A binder for this site has to satisfy several kinds of chemistry at once. The target offers an exposed strand whose backbone can pair with another strand, shallow apolar patches, and scattered charges of both signs. Which side chains suit each part?

The target is an antibiotic biosynthesis monooxygenase from Flavobacteriia, possibly one domain of it. The binder is a nanobody, which grips mainly through its CDR loops. Structures and outcomes here are all computed, not measured, so experiments might disagree.

Target sequence: MTTKVITRLVHLQITIDRCADFEAFVGPRMGRIAAQPGCLGVRLLHGQPGHYFTVSEWVEEKDLEAYRDSSLFAEIWPTVKPWFAAKAEAWTTTQIPF

Starting nanobody: QVKLEESGGGLVQAGRSLRLSCAASEHMSSLRAMGWFRQAPGKERESVAVINLGDGTISYADSVKGRFTISRDNAKKTLYLQMNSLKPEDTAVYYCAARGKSSRTFISWGQGTQVTVSS

Computed backbone of the complex, before any changes:
Amino acid sequence: MTTKVITRLVHLQITIDRCADFEAFVGPRMGRIAAQPGCLGVRLLHGQPGHYFTVSEWVEEKDLEAYRDSSLFAEIWPTVKPWFAAKAEAWTTTQIPF
Amino acid sequence: QVKLEESGGGLVQAGRSLRLSCAASEHMSSLRAMGWFRQAPGKERESVAVINLGDGTISYADSVKGRFTISRDNAKKTLYLQMNSLKPEDTAVYYCAARGKSSRTFISWGQGTQVTVSS
């Protein structure tokens, strides 16, 4: 029996003057996200100035939902949200094999 | 695809311990992650413990932290779950799961082993 890995993509735009604060706050917490039940890994990526992405992988969608309901998420999201330059975007995907 | 076979389940009194084993058909070096999941009757399957074999990161469900320990023996291609201080709410079918290293996008599952904890 097999199932597909769940990949969660999040795009955040952070005001330029708060990018250092964002990285300093979120960076050390990435390990705690990676240790969430059912998490298979997480990456924090920086693109254009102010543009950040997280890519996380989960065994099942309910594992991602449990993370989003966790105390860790409740610590992170309200802290970073005031620094958003635009509304956050997120997608829950599965990989197409090739 | 990796094949997984669980063993070690059974009936046990609350407060006691069990150790589950999962034999894998491939060496751990070919795997990216392994873990234990469980499904109680009438409930959705939930994560119990997962180990990322690349960096060693381990996760546990809050309900089992401090009581359950995931470990592995690479030479025997075996994943373990040490379950201490068992409670009736730990009663479930326990599944081993694994993800290969290559560009594979799926998770292989074992057939499961029943754990029943009596009060």

In the starting model, CDR3 pairs by backbone with target Thr3 and Val5, CDR2 rests near target Ala34 to Leu40, and binder Arg99 forms a salt bridge with target Glu57.

## Ser108 to Leu

Binder Ser108, in CDR3, only grazes target Met1 and Thr2. If Ser108 to Leu were adopted, would it be worth keeping for predicted binding?

No, predicted binding declines, and the starting design remains the best design so far. The model finds no placement it trusts, so the new contacts are unknown and the decline goes unexplained.

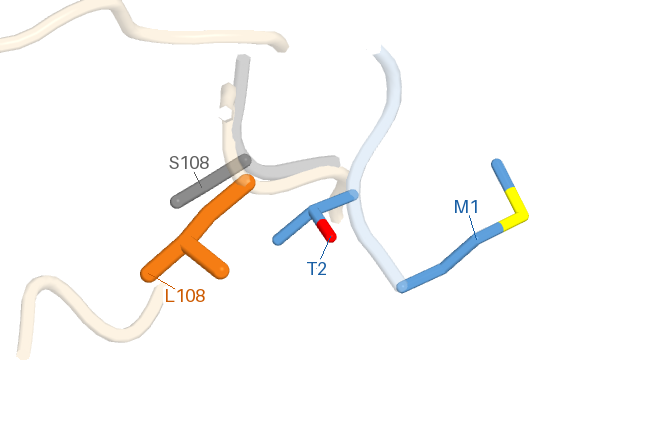
Ser108 to Leu, laid onto the earlier pose, near target Met1 and Thr2, with the old side chain gray, the new one orange and the target blue. These views use one predicted model apiece and draw its polar contacts as dashes; the description keeps to bonds found in a majority of the models.

## Ser108 to Asp

The same lightly touching Ser108 now receives a negative charge. Does Ser108 to Asp cost us anything in predicted binding to the target?

Yes, a great deal is lost, and the swap is dropped. Again no reliable pose emerges. A charge beside the apolar side chain of target Met1 may be part of the problem.

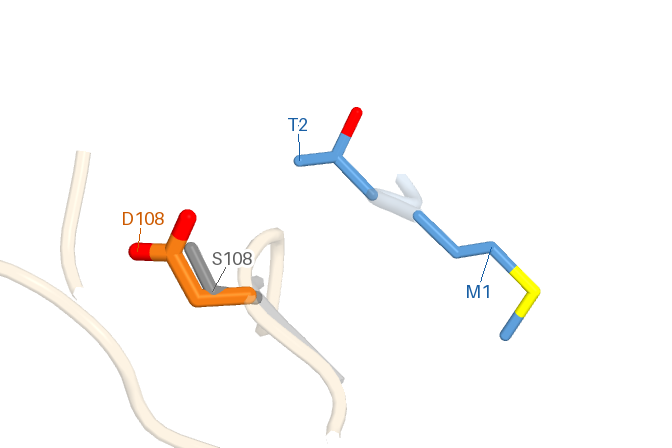
Ser108 to Asp, laid onto the earlier pose, beside target Met1 and Thr2.

## Arg32 to Lys

Binder Arg32, in CDR1, brushes target Glu57. Is predicted binding gained or reduced with Arg32 to Lys?

Gained; this becomes the best design so far. Yet Lys32 shows no lasting contact with the target, and binder Trp109 loses its packing on target Thr3. The positive charge is kept, but the contacts don't account for the gain.

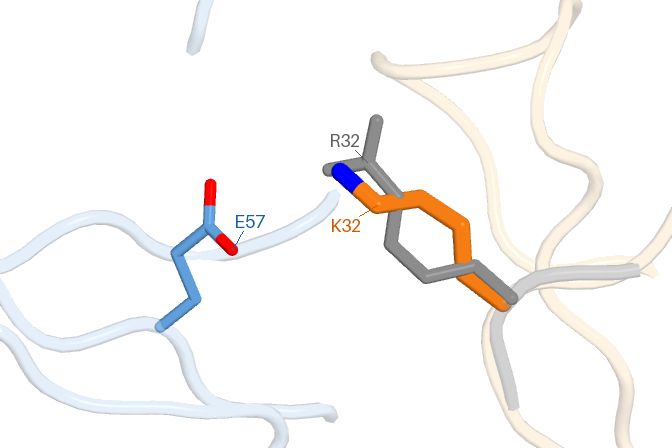
Arg32 to Lys, with target Glu57.

## Ile107 to Leu

Binder Ile107, in CDR3, pairs by backbone with target Thr3 while its side chain packs on target Val5 and Val59. Would Ile107 to Leu be worth keeping for predicted binding?

No, predicted binding falls sharply, and Ile107 stays. The model cannot settle on a pose. Both side chains are apolar and equal in size, so their difference in shape is a reasonable suspect.

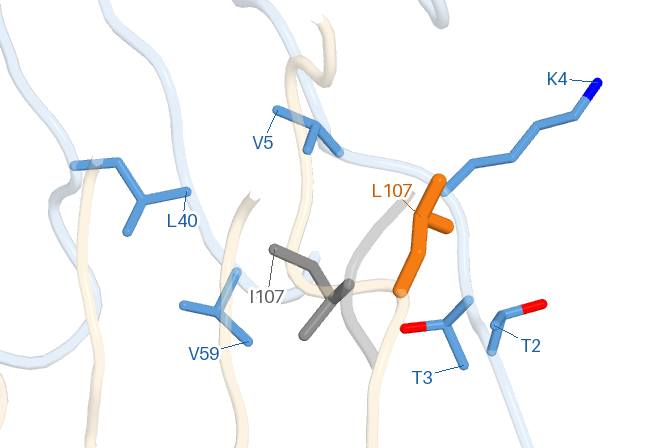
Ile107 to Leu, laid onto the earlier pose, among target Thr2, Thr3, Lys4, Val5, Leu40 and Val59.

## Thr57 to Ser

Binder Thr57, in CDR2, packs on target Ala35. Does Thr57 to Ser, which removes one methyl group, cost us anything in predicted binding?

Yes, the predicted loss is large, and Thr57 is retained. Ser57 holds no steady contact with the target. The missing methyl probably matters because it was the apolar part of the side chain, suited to an alanine surface.

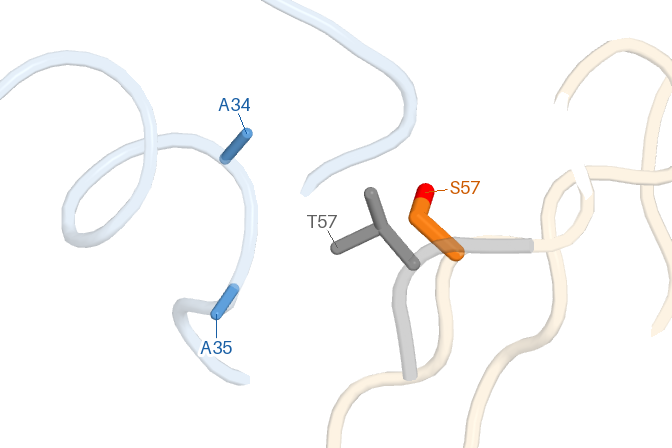
Thr57 to Ser, with target Ala34 and Ala35.

## Asn52 to Gln

Binder Asn52, in CDR2, has a side-chain hydrogen bond to the backbone of target Leu40. Is predicted binding gained or reduced with Asn52 to Gln?

Gained, and Gln52 is carried forward. Its side chain now hydrogen-bonds to the backbones of target Ala34 and Cys39 and packs on Leu40, although binder Trp109 gives up its packing on target Glu60. The same amide on a longer arm likely reaches more of the surface.

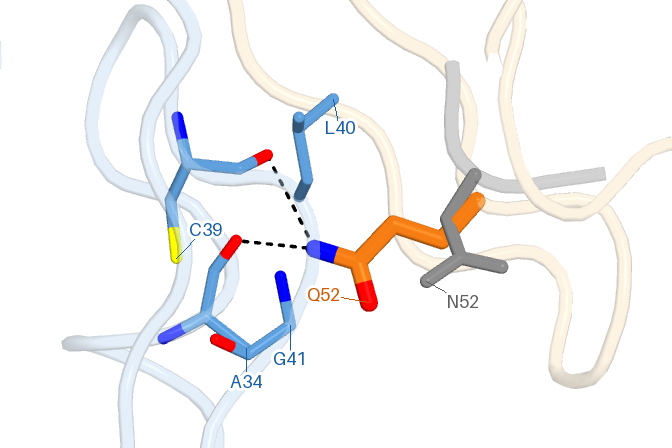
Asn52 to Gln, with target Ala34, Cys39, Leu40 and Gly41.

## Ser59 to Thr

Binder Ser59, at the far end of CDR2, packs on target Ala35 and Gln36. If Ser59 to Thr were adopted, would predicted binding improve enough to keep it?

No, it drops steeply, and the best design so far is unchanged. Only a methyl is added, but the model offers no dependable pose, so the contacts cannot say why.

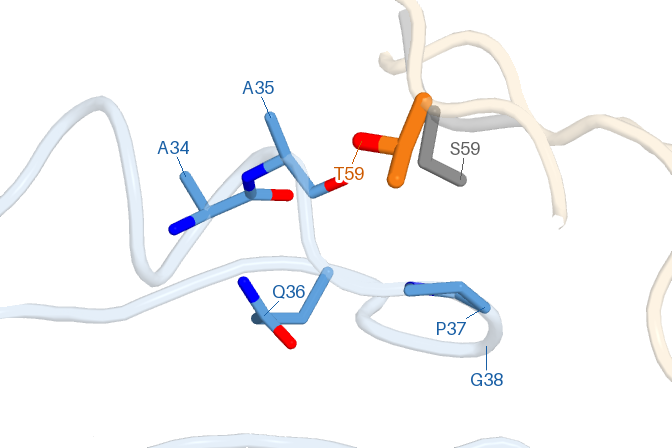
Ser59 to Thr, laid onto the earlier pose, near target Ala34, Ala35, Gln36, Pro37 and Gly38.

## Gln52 to His, Ser59 to Asp, Arg99 to Phe and Ser103 to Thr

Four swaps arrive together. Gln52 bonds to the backbones of target Ala34 and Cys39 and packs on Leu40; Ser59 packs on target Ala35 and Gln36; Arg99 packs on target Leu40 and forms a salt bridge with Glu57; Ser103 uses its backbone to hydrogen-bond target Gln95. Does the set cost us anything in predicted binding?

Yes, heavily, and none of it is kept. With no trustworthy pose for any of the four, the blame cannot be divided.

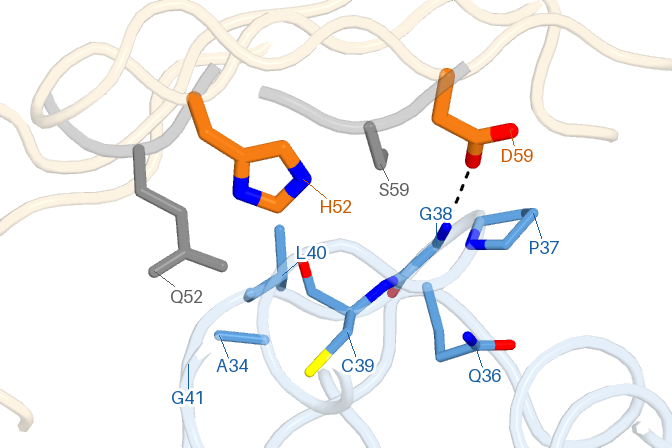
Gln52 to His and Ser59 to Asp, with target Ala34, Gln36, Pro37, Gly38, Cys39, Leu40 and Gly41.

## Arg99 to Tyr, Ser103 to Asn, Arg104 to Pro and Phe106 to Glu

Arg99 and Ser103 start with the contacts just described. Arg104 packs on target Pro97 and its side chain bonds to the backbone of Phe98, while Phe106 packs on target Thr2, Lys4 and Pro97. Is predicted binding gained or reduced with all four swaps?

Reduced, so the set is dropped. Tyr99 packs on target Val5, Leu40 and Glu57 and hydrogen-bonds to Glu57. Glu106 keeps only Thr2, Asn103 has no steady contact, and Pro104 merely skims Val5 and Gln95. Unchanged Thr105 gains packing on Pro97 but loses its packing on Val5 and a hydrogen bond to Gln95. The contacts lost may outweigh those gained, but no single swap is isolated.

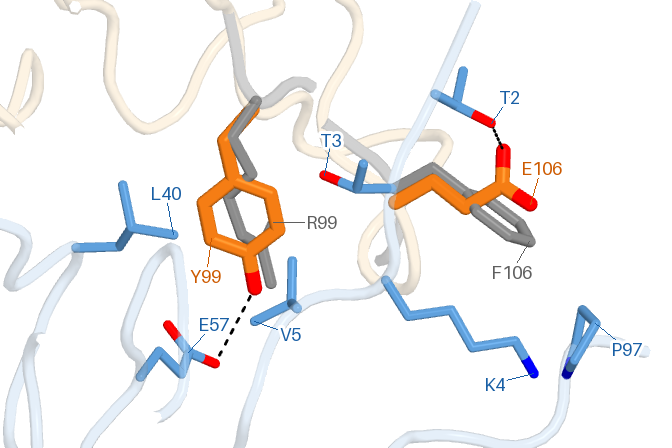
Arg99 to Tyr and Phe106 to Glu, with target Thr2, Thr3, Lys4, Val5, Leu40, Glu57 and Pro97.

## Ile107 to Ser

Ile107 still pairs with target Thr3 and packs on Val5 and Val59. Would Ile107 to Ser be worth keeping for predicted binding?

No, the predicted decline is large, and Ile107 stays. No convincing pose appears. A small polar side chain is likely a poor replacement beside two valines.

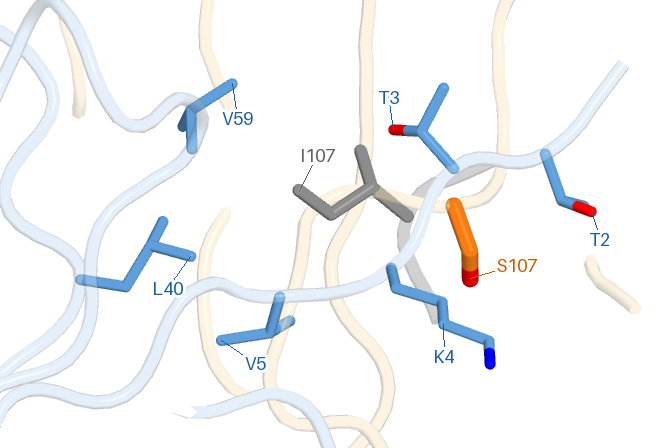
Ile107 to Ser, laid onto the earlier pose, among target Thr2, Thr3, Lys4, Val5, Leu40 and Val59.

## Ala33 to Tyr

Binder Ala33, in CDR1, makes slight contact with target Leu40. Does Ala33 to Tyr cost us anything in predicted binding?

Yes, severely, and Ala33 is kept. The pose is unreliable, but a bulky ring may simply be too large for a place held by a methyl group.

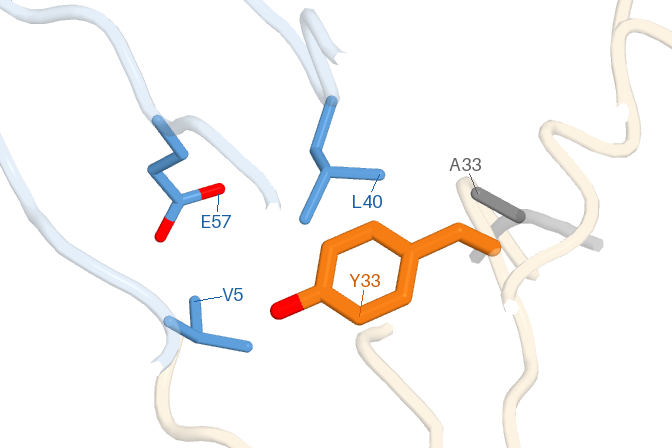
Ala33 to Tyr, with target Val5, Leu40 and Glu57.

## Phe106 to Trp

Phe106 packs on target Thr2, Lys4 and Pro97. Is predicted binding gained or reduced with Phe106 to Trp?

Reduced, so Phe106 remains. Trp106 packs on target Thr2 and Thr3 but leaves Lys4 and Pro97, and binder Ser103 loses its backbone hydrogen bond to Gln95. The larger ring system probably does not fit the same spot.

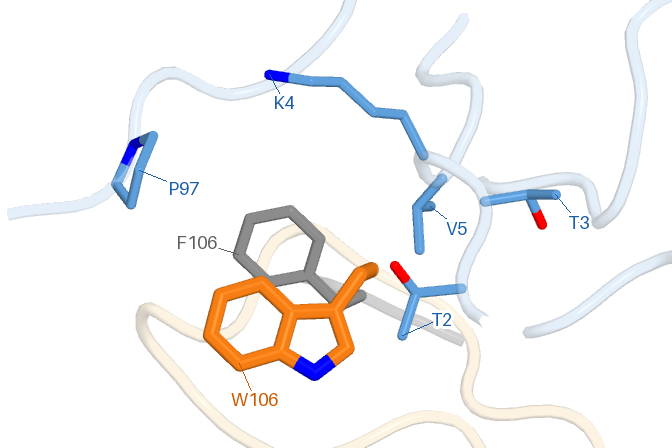
Phe106 to Trp, with target Thr2, Thr3, Lys4, Val5 and Pro97.

## Val50 to Tyr

Binder Val50, in CDR2, lightly touches target Gly38, Cys39 and Leu40. If Val50 to Tyr were adopted, would it be worth keeping for predicted binding?

No, predicted binding falls far, and the best design so far stands. The model commits to no pose; crowding by the much larger side chain is a plausible cause.

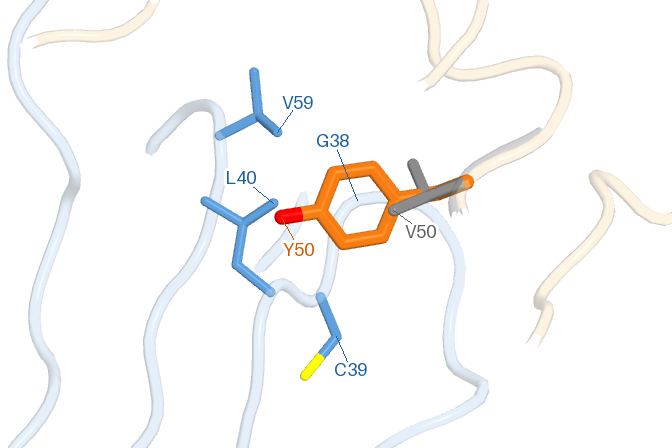
Val50 to Tyr, laid onto the earlier pose, near target Gly38, Cys39, Leu40 and Val59.

## Arg104 to Phe

Arg104 packs on target Pro97 and its side chain hydrogen-bonds to the backbone of Phe98. Does Arg104 to Phe cost us anything in predicted binding?

Yes, the predicted loss is large, and Arg104 is retained. No secure pose results. Phe could still offer apolar surface, but its side chain cannot make that hydrogen bond, which may be what hurts.

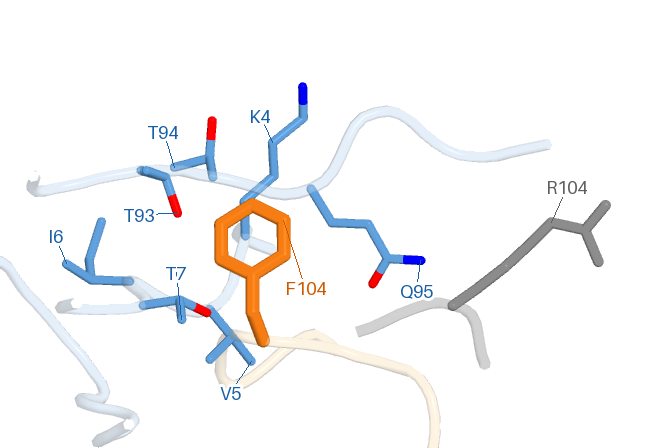
Arg104 to Phe, laid onto the earlier pose, near target Lys4, Val5, Ile6, Thr7, Thr93, Thr94 and Gln95.

## Phe106 to Leu

Phe106 still packs on target Thr2, Lys4 and Pro97. Is predicted binding gained or reduced with Phe106 to Leu?

Gained, and Leu106 joins the best design so far. Leu106 packs only on Lys4, and binder Thr105 loses its packing on target Gln95. Fewer contacts accompany a better prediction, so the contacts don't explain it.

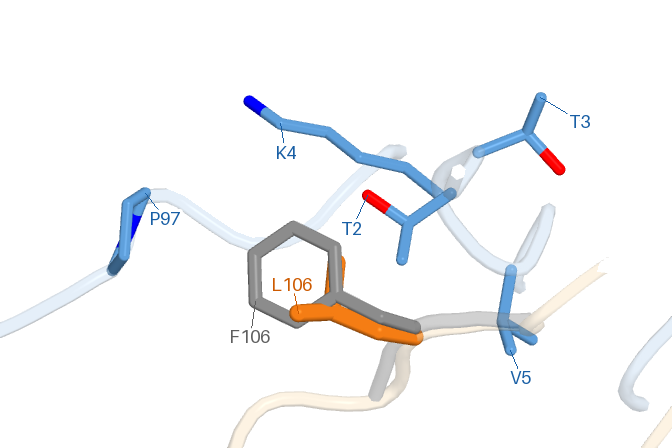
Phe106 to Leu, with target Thr2, Thr3, Lys4, Val5 and Pro97.

## Arg99 to Tyr, Thr105 to Gly, Ile107 to Leu and Ser108 to Phe

Arg99 packs on target Leu40 and pairs with Glu57. Thr105 pairs by backbone with target Val5, packs on it, and bonds to Gln95 through both backbone and side chain. Ile107 pairs with target Thr3 and packs on Val5, Leu40 and Val59; Ser108 grazes Met1 and Thr2. Would these four swaps be worth keeping for predicted binding?

Yes, predicted binding improves, and all four are carried forward. Tyr99 packs on target Val5, Leu40 and Glu57 and hydrogen-bonds to Glu57. Gly105 keeps its backbone bonds to Val5 and Gln95, Leu107 keeps its pairing with Thr3 and its packing on Val59, and Phe108 packs on Thr2. Arg104 regains Pro97 and the Phe98 backbone, and Trp109 regains Thr3, though Ser103 loses Gln95. The added aromatic surface may help, but the credit belongs to the group.

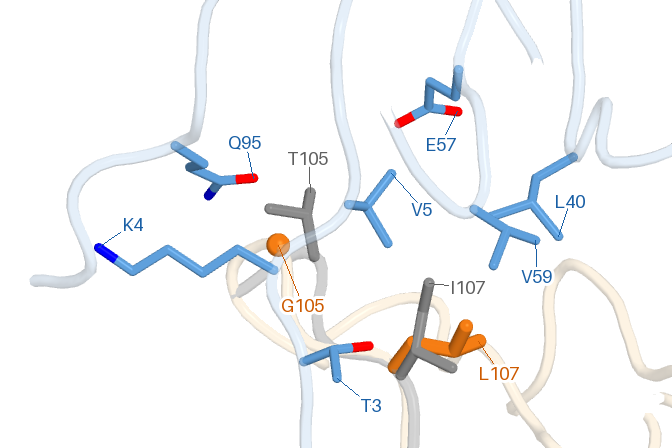
Thr105 to Gly and Ile107 to Leu, with target Thr3, Lys4, Val5, Leu40, Glu57, Val59 and Gln95.

## Lys32 to His, Ser59 to Leu, Gly105 to Asn and Leu106 to Asp

Lys32 now forms a salt bridge with target Glu57, Ser59 packs on Ala35, Gly105 bonds by backbone to Val5 and Gln95, and Leu106 packs on Lys4. Does changing all four cost us anything in predicted binding?

Yes, very much, and the set is dropped. Asp106 gains a salt bridge with target Lys4 and packs on Thr2, Leu59 still packs on Ala35, and Asn105 keeps its pairing with Val5 and packs on Gln95. But His32 has no steady contact, Ser47 loses its bond to the Gly38 backbone, and Thr57 loses Ala34 and Ala35. Those losses may outweigh the new salt bridge; the swaps cannot be separated.

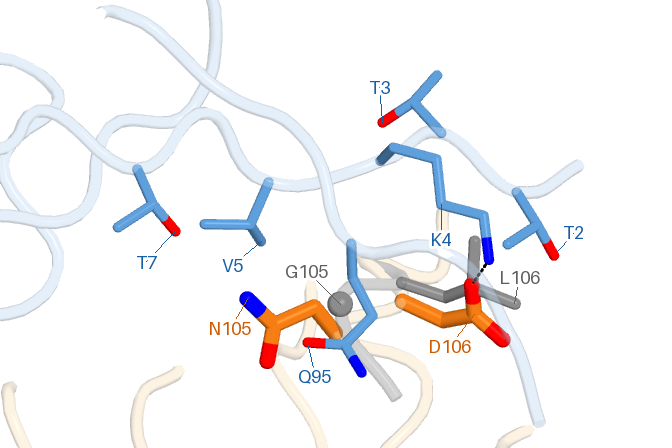
Gly105 to Asn and Leu106 to Asp, with target Thr2, Thr3, Lys4, Val5, Thr7 and Gln95.

## Leu107 to Tyr

Leu107 pairs by backbone with target Thr3 and packs on Val59. Is predicted binding gained or reduced with Leu107 to Tyr?

Reduced, by a wide margin, so Leu107 stays. No pose can be trusted, but a large ring with a polar hydroxyl is probably a poor match for this apolar position.

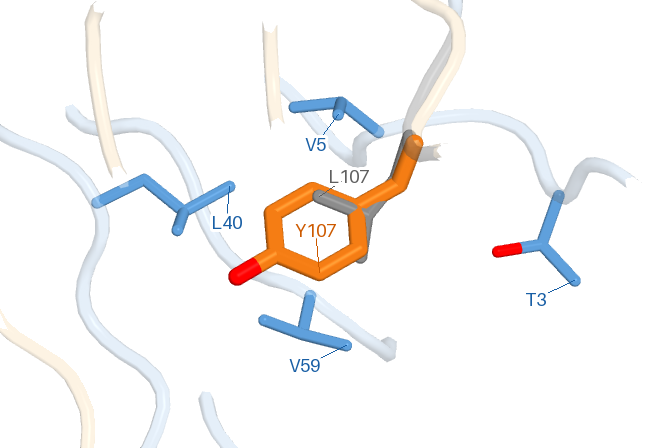
Leu107 to Tyr, with target Thr3, Val5, Leu40 and Val59.

## Leu107 to Asn

The same Leu107 contacts are at stake. If Leu107 to Asn were adopted, would it be worth keeping for predicted binding?

No, predicted binding declines, and Leu107 remains. Asn107 keeps the backbone pairing and adds hydrogen bonds to target Thr3 and to the Val59 backbone, but loses its packing on Val59. Apolar contact seems to count for more here than extra polar bonds.

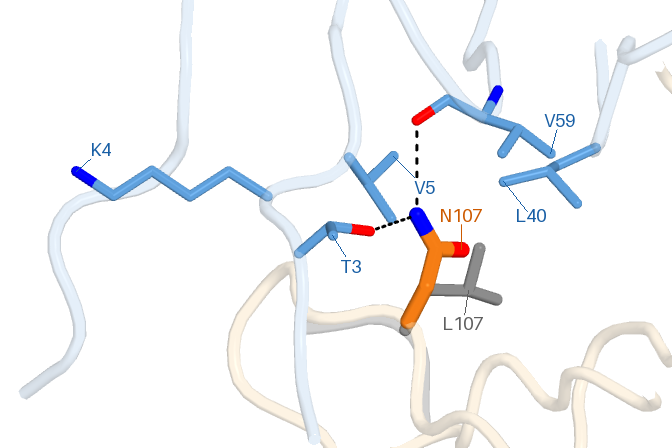
Leu107 to Asn, with target Thr3, Lys4, Val5, Leu40 and Val59.

## What this target wants

The overall best is the design carrying Lys32, Gln52, Tyr99, Gly105, Leu106, Leu107 and Phe108, predicted to bind far better than the start.

Final nanobody: QVKLEESGGGLVQAGRSLRLSCAASEHMSSLKAMGWFRQAPGKERESVAVIQLGDGTISYADSVKGRFTISRDNAKKTLYLQMNSLKPEDTAVYYCAAYGKSSRGLLFWGQGTQVTVSS

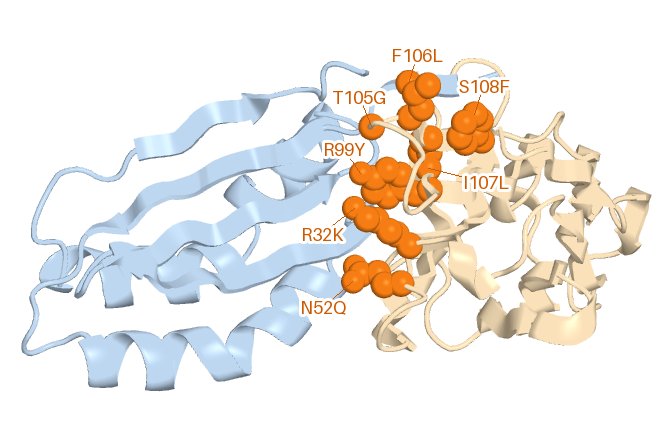
The whole final complex, target pale blue and binder pale orange, with side chains that differ from the start as orange spheres.

The predictions favor a CDR3 that pairs by backbone with target Thr3 and Val5 and puts an apolar side chain at 107. Ser, Asn and Tyr all fare worse there; Leu fails alone in an early design but is accepted alongside other swaps. At 106, Leu is preferred to Phe, and Phe to Trp. Arg104 is worth keeping for target Pro97 and the Phe98 backbone. Tyr99, Gly105 and Phe108 succeed only as part of a group, so their separate worth is open.

In CDR2, the predictions favor a long amide at 52 to reach target backbone, Thr at 57 against the alanines, and Ser at 59, where even Thr costs much. In CDR1, Lys is preferred to Arg at 32, near target Glu57. Avoid Tyr at 33 and 50, where small side chains do better, and a lone Leu or Asp at 108.